Q: The target is an alpha/beta hydrolase from the Patescibacteria group.

Target sequence: MKNLLLLHGSYGDPNKNWYQYIGVKAQEKGYSVNIPRLPYIDKLDFDETFNFLFDQRFITNETTVIGHSSGAAYILGILQRLPKDIIIQKAILVAGFVDADLTERLFQEVPKEHYYKLFPKKWNWEKIKTSCRKFVIVQSVNDPYIQMRHAKTLEEKLNGELVILPGALHFSVNAGGKRFKEFPELLRYI

Starting minibinder: MIVQIKRELGGYEVYTIQFLPPEEVKKLKKGSEIKLNGRKYLVKSVKQIGEDRYTVDVELIED

Structure prediction before any mutation:
């Protein structure tokens, strides 16, 4: 059975933003959908969370995973750690980033050091790339937190499909209002 | 009807989406049992959150 795993951002939860909208639409397309409530970024333990997701069988050869912001960064860590016999179907990285060189505006809201746990000393891009059959990288031109260079790095390193939305801010209700309770532009990729 | 199943697994809350016919939703109440992915869950609460939308809190049953 094909399944969809959706990973929210640093201070998110499963009911925020477009997560339930996408969950409903994915279920309509035949996905078994799981949206775990992750700990906040300051309390997130990468290894405990990875072990939980893996032990629950939320990550299999049939998995499509969607991550938003720090959830997208977390997907990179997940893929780098998969056993050799697990190659997921698709990773959709919404407002993702590859390191903690982010905007000053973000750090006014969340201390930079809270993001360090998301990143290994060095990314194994070949392992990440070969652990997933297809990458979709979704970025907004006017994201106030995440610079375009992160999306360009992801596109290059992962041979991903880059999807640019010019005015989607951070793809969040907090940044862009009630419009982001829905995300119809994502439907063609799930 | 759209039913959000909120489960607690290993200390994590996990939302799973199910489409259930109205007659099955009517049977969901505190004390009911449901089965997801081969495991049984006890219904702790049922809350309507929209016209055709429900949130159902469940707890894993051992044995």
């Amino acid at each position: 059975m094909k399944n969809l795993l959706l990973l929210h951002g640093s201070y998110g939860d499963p009911n925020k933003n477009w997560y339930q909208y996408i969950g409903v639409k994915a279920q309509e397309k035949g996905y078994s959908v799981n949206i775990p409530r992750l700990p906040y970024i300051d309390k997130l333990d990468f290894d405990e969370t990875f072990n939980f997701l893996f032990d629950q069988r939320f990550i299999t050869n049939e998995t499509t995973v969607i991550g938003h912001s720090s959830g997208a960064a977390y997907i990179l860590g997940i893929l780098q750690r998969l056993p050799k016999d697990i190659i997921i179907q698709k990773a959709i990285l919404v407002a993702g980033f590859v390191d903690a060189d982010l905007t000053e505006r973000l750090f006014q809201e969340v201390p930079k050091e809270h993001y360090y746990k998301l990143f290994p000393k060095k990314w194994n891009w070949e392992k990440i790339k070969t652990s997933c059959r297809k990458f979709v990288i979704v970025q907004s031109v006017n994201d106030p937190y995440i610079q375009m260079r992160h999306a360009k790095t992801l596109e290059e390193k992962l041979n991903g499909e880059l999807v640019i939305l010019p005015g989607a801010l951070h793809f969040s209700v907090n940044a862009g209002g009630k419009r982001f309770k829905e995300f119809p532009e994502l439907l063609r990729y799930i | 009807m759209i039913v959000q199943i909120k489960r607690e697994l290993g200390g994590y809350e996990v939302y799973t989406i199910q489409f259930l016919p109205p007659e099955e939703v009517k049977k969901l109440k505190k004390g009911s049992e449901i089965k997801l992915n081969g495991r049984k869950y006890l219904v702790k609460s049922v809350k309507q959150i929209g016209e055709d939308r429900y949130t159902v809190d469940v707890e894993l049953i051992e044995d």

All structures and binding outcomes here come from computation, not from measurement.

Q: The first step takes the binder's valine 14 to glutamate, in strand 2, and arginine 53 to lysine, in strand 5. What happens?

A: The variant underperforms in silico, with no reliable binding mode. Val14 lies against the target's Asn34, Pro36, Phe52 and Phe58, a largely nonpolar patch that probably resists a charge. Arg53, which only grazes the target, may also contribute.

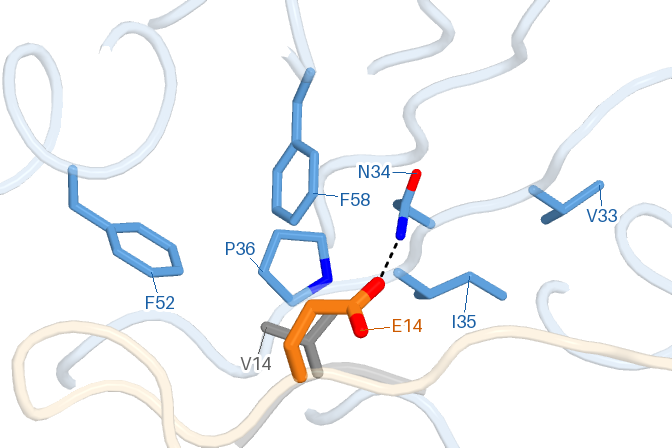
Valine 14 to glutamate near the target's Pro36, Phe52 and Phe58, with the old side chain gray, the new orange and target residues blue. Each close-up shows one of several predicted models, with close polar atoms joined by dashes; the description keeps to bonds found in a majority of the models.

Q: What about leucine 9 to phenylalanine, in strand 1, with phenylalanine 19 to leucine, in strand 2?

A: The predicted effect is neutral, so the starting design stays. Phe9 meets the target's Phe52 and Gln56 as leucine does. Leu19 keeps Gln27 and Glu28 but loses Val24, while hydrogen bonds appear elsewhere.

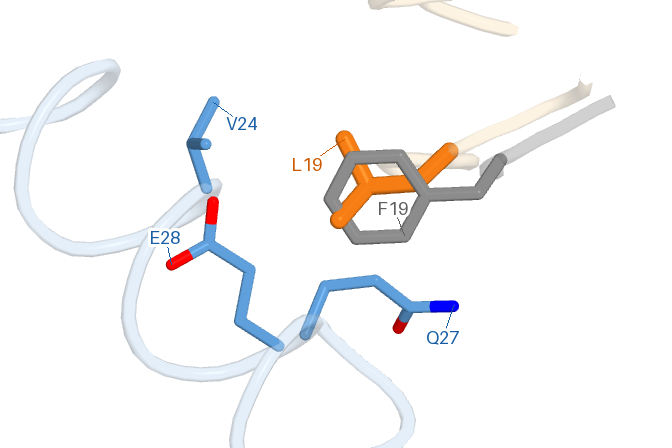
Phenylalanine 19 to leucine, beside the target's Val24, Gln27 and Glu28.

Q: And arginine 7 to tryptophan and leucine 9 to alanine, in strand 1, with arginine 39 to lysine, in strand 4?

A: This outperforms the start in silico and becomes the running best. Position 7 trades a hydrogen bond to the target's Asn34 for packing against Gln56 and Phe58. Ala9 makes little contact, and Lys39 drops arginine's bond to Gln56. The broad tryptophan ring may outweigh those losses, though it is not tested alone.

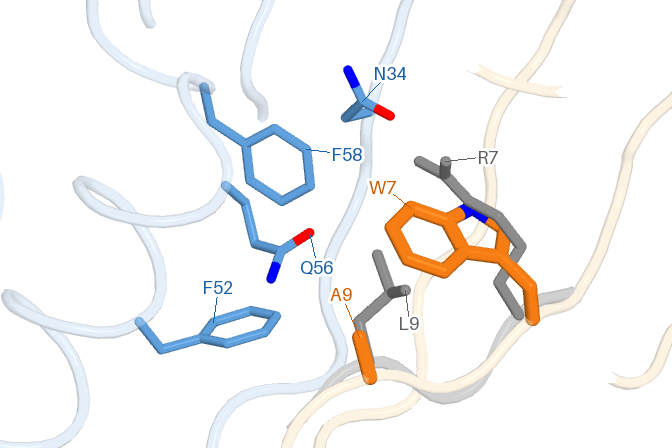
Arginine 7 to tryptophan and leucine 9 to alanine, with the target's Asn34, Phe52, Gln56 and Phe58.

Q: How does phenylalanine 19 to isoleucine fare by itself?

A: It is predicted to stabilize the complex and is carried forward. After the previous step, Phe19 only brushes the target's Gln27, whereas Ile19 rests against both Gln27 and Glu28. A compact, branched side chain seems to fit this helix better.

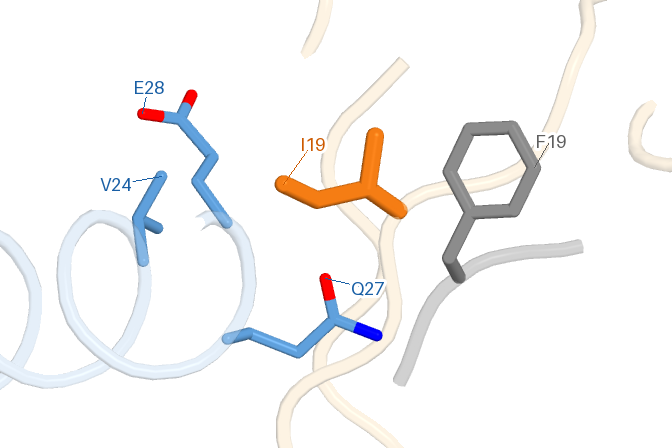
Phenylalanine 19 to isoleucine, by the target's Val24, Gln27 and Glu28.

Q: Suppose tryptophan 7 goes to tyrosine and, in strand 2, tyrosine 12 to histidine and valine 14 to methionine?

A: The predicted effect is negative, and the binder shifts. Tyr12 packs against the target's Pro39, Thr49 and Phe52 and hydrogen bonds to Thr49; histidine merely skims Glu48. Met14 keeps only Phe52, and Tyr7 exchanges Phe58 for Phe52. Any of these could be responsible.

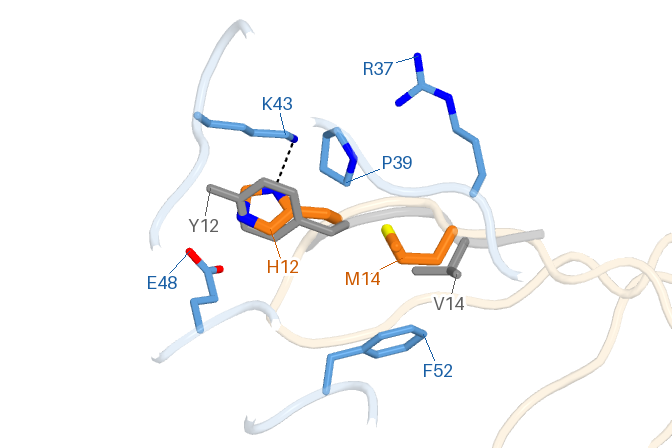
Valine 14 to methionine and tyrosine 12 to histidine near the target's Pro39, Glu48 and Phe52, with the old binder laid onto the new pose.

Q: Next, glutamine 4 to leucine, in strand 1, with glutamine 18 to lysine, in strand 2?

A: The pair outperforms in silico, giving a new running best. Leu4 gives up hydrogen bonds to the target's Asn15 and Gln20 but still leans on Gln20. Position 18 hardly reaches Gln27 either way. Exposed hydrogen bonds compete with water and may be worth little, but the contacts leave the gain unexplained.

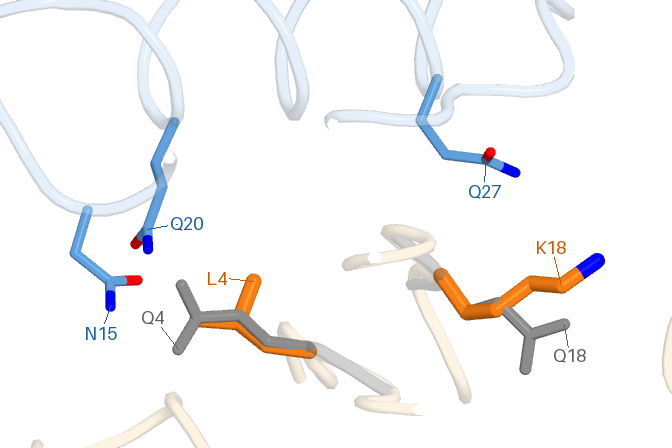
Glutamine 4 to leucine and glutamine 18 to lysine, with the target's Asn15, Gln20 and Gln27.

Q: What of glycine 10 to asparagine, in a loop, with glutamate 13 to valine, in strand 2?

A: Together they are predicted to stabilize the complex, and both are kept. Val13 loses the salt bridge to the target's Arg37 but retains the packing and backbone hydrogen bond. Asn10 just reaches Phe52. Valine favors strands, so it may steady the backbone pairing, though the credit could lie with either replacement.

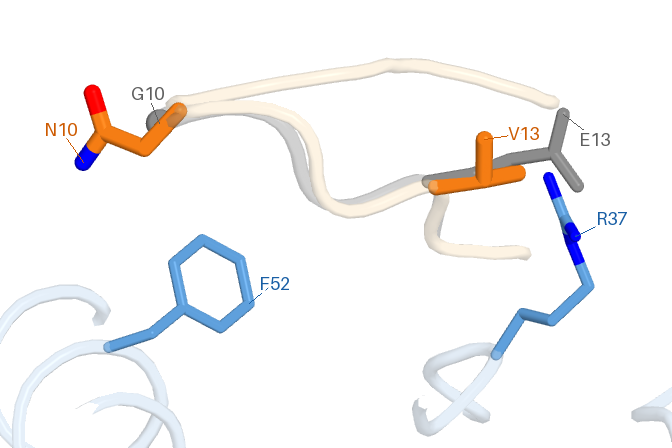
Glutamate 13 to valine and glycine 10 to asparagine, with the target's Arg37 and Phe52.

Q: And isoleucine 2 to leucine, in strand 1, with lysine 18 to arginine?

A: The predicted effect is strongly negative. Leu2 still sits on the target's Val24, and Arg18 adds only faint contact with Ser32 and Val33. The contacts do not account for so large a loss.

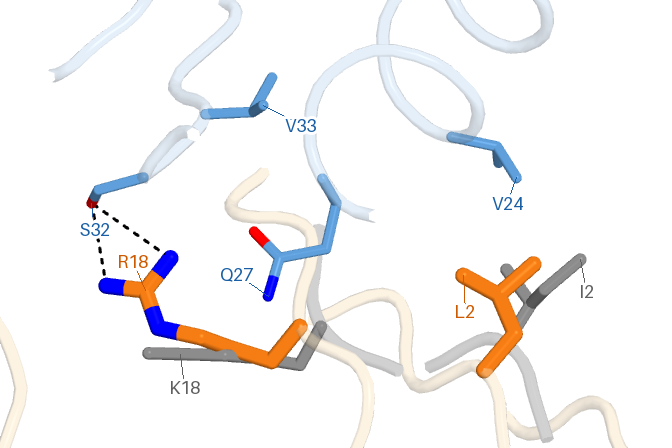
Isoleucine 2 to leucine and lysine 18 to arginine, with the target's Val24, Gln27, Ser32 and Val33.

Q: How about leucine 4 to alanine, alanine 9 to phenylalanine and, in strand 2, isoleucine 17 to alanine?

A: This underperforms badly in silico, and no placement is trustworthy. Ile17 fits against the target's Gly23, Val24 and Val33, and Leu4 against Gln20, so shrinking both probably strips away packing. Phe9 is tolerated earlier, though among different neighbors.

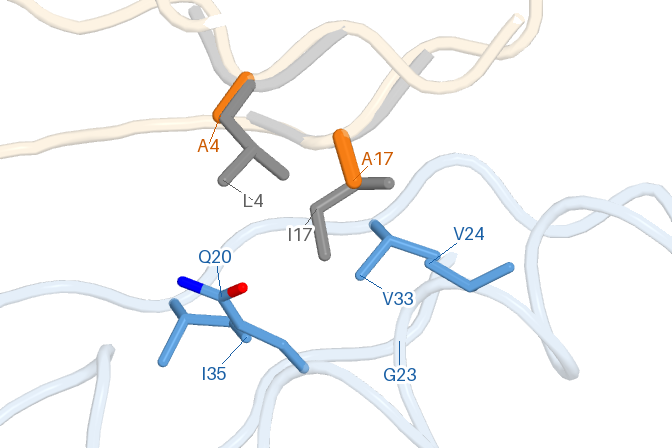
Isoleucine 17 to alanine and leucine 4 to alanine, laid onto the earlier pose by the target's Gln20, Gly23, Val24 and Val33.

Q: Along strand 2, what about valine 13 to lysine, valine 14 to aspartate and threonine 16 to glutamate?

A: They are predicted to destabilize the complex severely, leaving no dependable pose. In the old arrangement, Lys13 would face the target's like-charged Arg37, Asp14 would meet its nonpolar patch, and Glu16 would displace a hydrogen bond partner of Asn34. Each is a plausible cause.

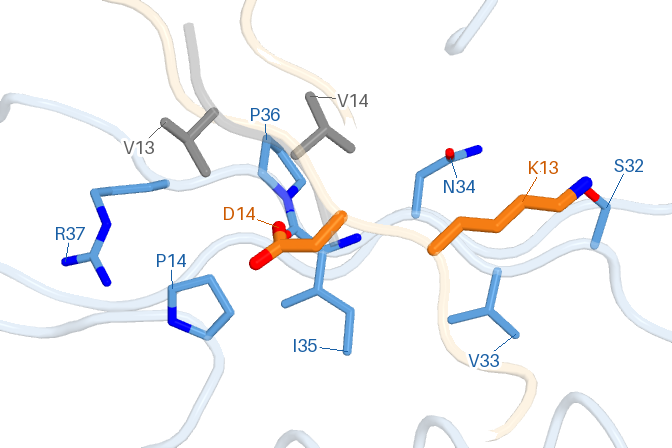
Valine 14 to aspartate and valine 13 to lysine, near the target's Asn34, Pro36 and Arg37.

Q: And isoleucine 17 to tyrosine alone?

A: The predicted effect is negative and large. Tyrosine keeps isoleucine's contacts, including the backbone bond to the target's Val33, and also reaches Gln20 and Ile35. More contact need not mean a better fit: the ring may crowd the space between helix and strand.

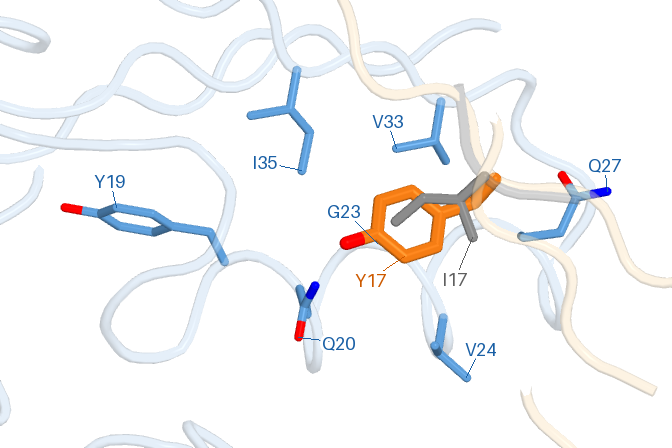
Isoleucine 17 to tyrosine, among the target's Gln20, Gly23, Val24, Val33 and Ile35.

Q: What follows from isoleucine 2 to phenylalanine with tryptophan 7 to serine?

A: The design underperforms by a wide margin in silico. Phe2 stays on the target's Val24, but Ser7 lets go of Gln56 and Phe58, and the binder's Leu4, Ile17 and Ile19 each lose packing. Removing the tryptophan ring is a likely cause, although the bulkier Phe2 may share the blame.

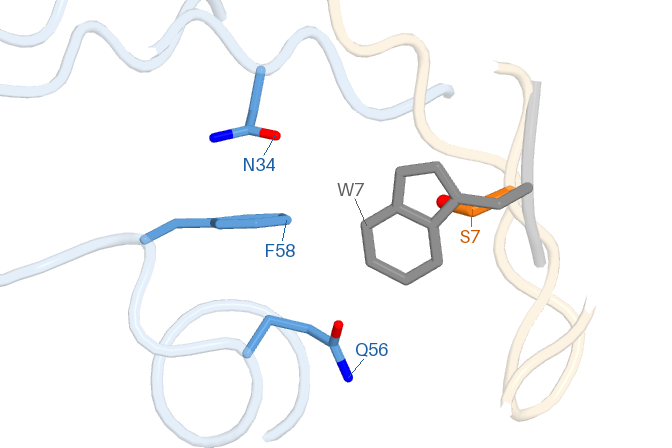
Tryptophan 7 to serine, with the target's Asn34, Gln56 and Phe58.

Q: And leucine 4 to isoleucine with isoleucine 19 to leucine?

A: Predicted binding is essentially unchanged, and the running best stands. Ile4 loosens its contact with the target's Gln20, while Leu19 holds Gln27 and Glu28 and adds a backbone hydrogen bond to Gln27. Either both swaps are mild or they offset each other.

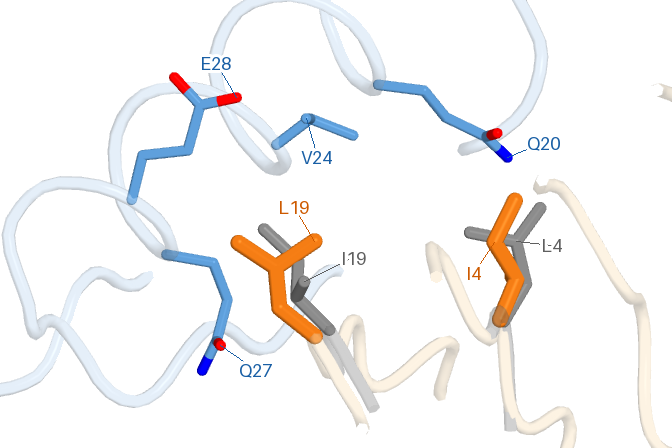
Isoleucine 19 to leucine and leucine 4 to isoleucine, along the target's Gln20, Val24, Gln27 and Glu28.

Q: In strand 2, what about tyrosine 15 to asparagine, isoleucine 17 to serine and isoleucine 19 to threonine?

A: Heavy destabilization is predicted, with no credible docking. The binder's Tyr15 covers the target's Pro14 and Asn15, hydrogen bonds to Asn15 and pairs its backbone with Ile35. Making all three side chains smaller and polar probably removes too much nonpolar surface.

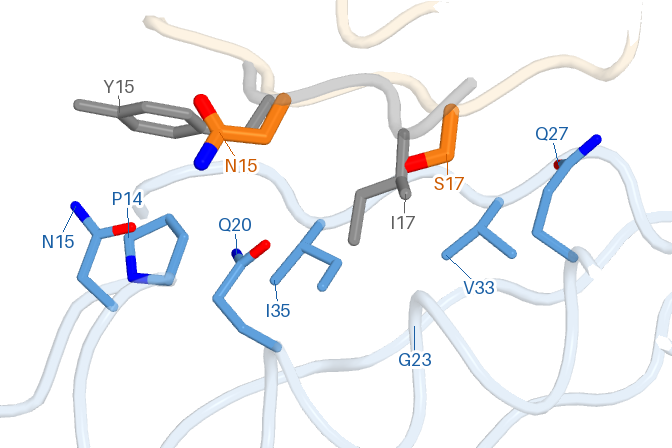
Tyrosine 15 to asparagine and isoleucine 17 to serine, near the target's Pro14, Asn15, Gly23 and Val33.

Q: And tyrosine 15 to arginine with isoleucine 17 to valine?

A: This too falls far short in silico, without a well-defined pose. Flexible, charged arginine may substitute poorly for a ring against the target's Pro14, and valine may underfill the space beside Val24 and Val33. Their effects cannot be separated.

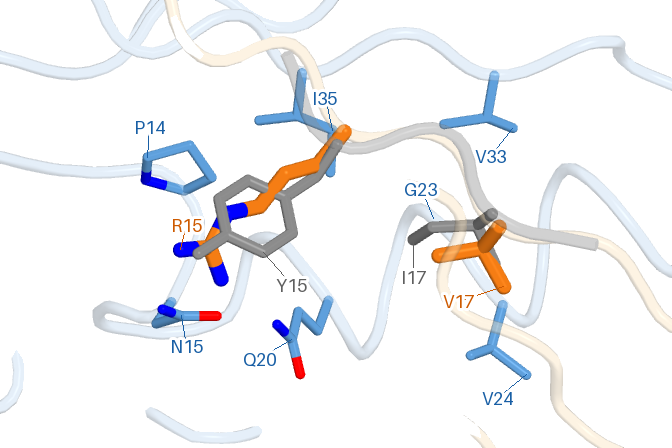
Tyrosine 15 to arginine and isoleucine 17 to valine, with the target's Pro14, Asn15, Val24 and Val33.

Q: At the binder's tail, what about glutamate 62 to alanine and aspartate 63 to serine?

A: The predicted effect is negligible, and neither is kept. Both positions lack lasting target contact before and after. The binder's Lys6 now lies near the target's like-charged Arg37, at no evident cost.

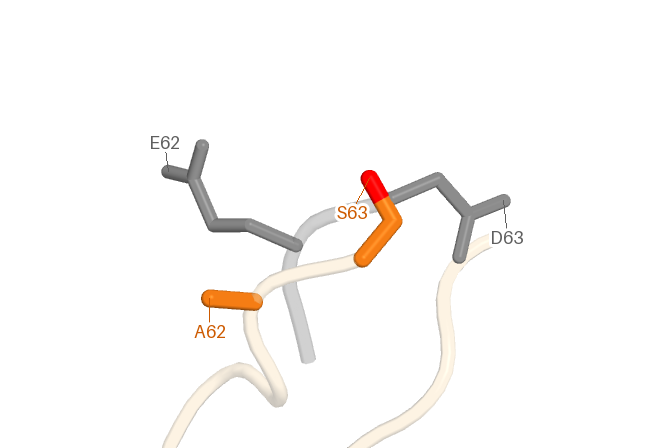
Glutamate 62 to alanine and aspartate 63 to serine, with no target residue close enough to draw.

Q: And arginine 53 to threonine?

A: It is predicted to destabilize the complex. In the running best, Arg53 hydrogen bonds to the target's Gln20 from strand 5. Threonine makes no stable contact, presumably because it is too short.

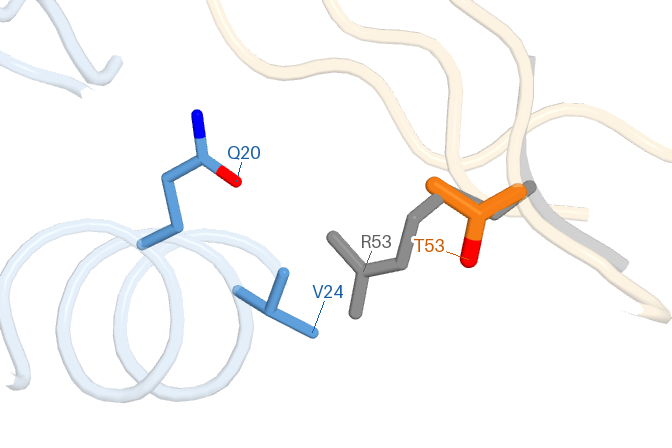
Arginine 53 to threonine, near the target's Gln20 and Val24.

Q: Which design is best overall?

A: The one from step seven, which far outperforms the start in silico and has a confidently predicted interface. It carries Leu4, Trp7, Ala9, Asn10, Val13, Lys18, Ile19 and Lys39.

Its sequence: MIVLIKWEANGYVVYTIKILPPEEVKKLKKGSEIKLNGKKYLVKSVKQIGEDRYTVDVELIED

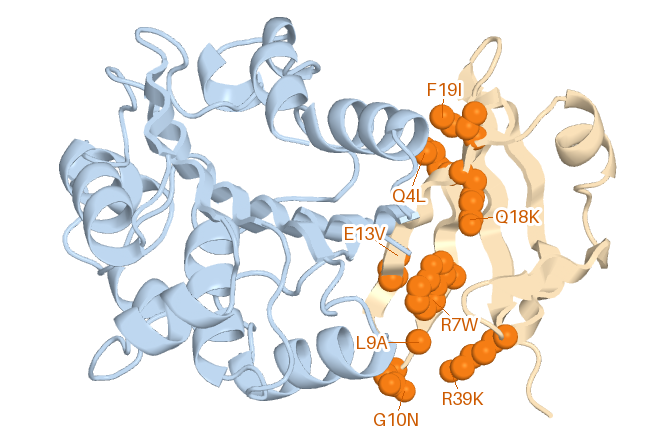
The final complex, with the target pale blue, the binder pale orange and side chains that differ from the start as orange spheres.

Q: What does this target want from a binder?

A: The predictions favor a strand whose backbone, at positions 13, 15 and 17, pairs with the target's Arg37, Ile35 and Val33. Along it, they favor tyrosines at 12 and 15 for packing and hydrogen bonding, valines at 13 and 14, threonine at 16 for the target's Asn34, and isoleucine at 17. Against the target's helix they favor aliphatic residues: Ile2, Leu4, and isoleucine or leucine at 19. Trp7 covers the target's Gln56 and Phe58, and long, polar Arg53 reaches its Gln20.

They disfavor tyrosine at 17 and threonine at 53. With less certainty, since these replacements come in groups, they also disfavor a negative charge at 14, smaller side chains at 7, 12, 15 and 17, and pairing Leu2 with Arg18.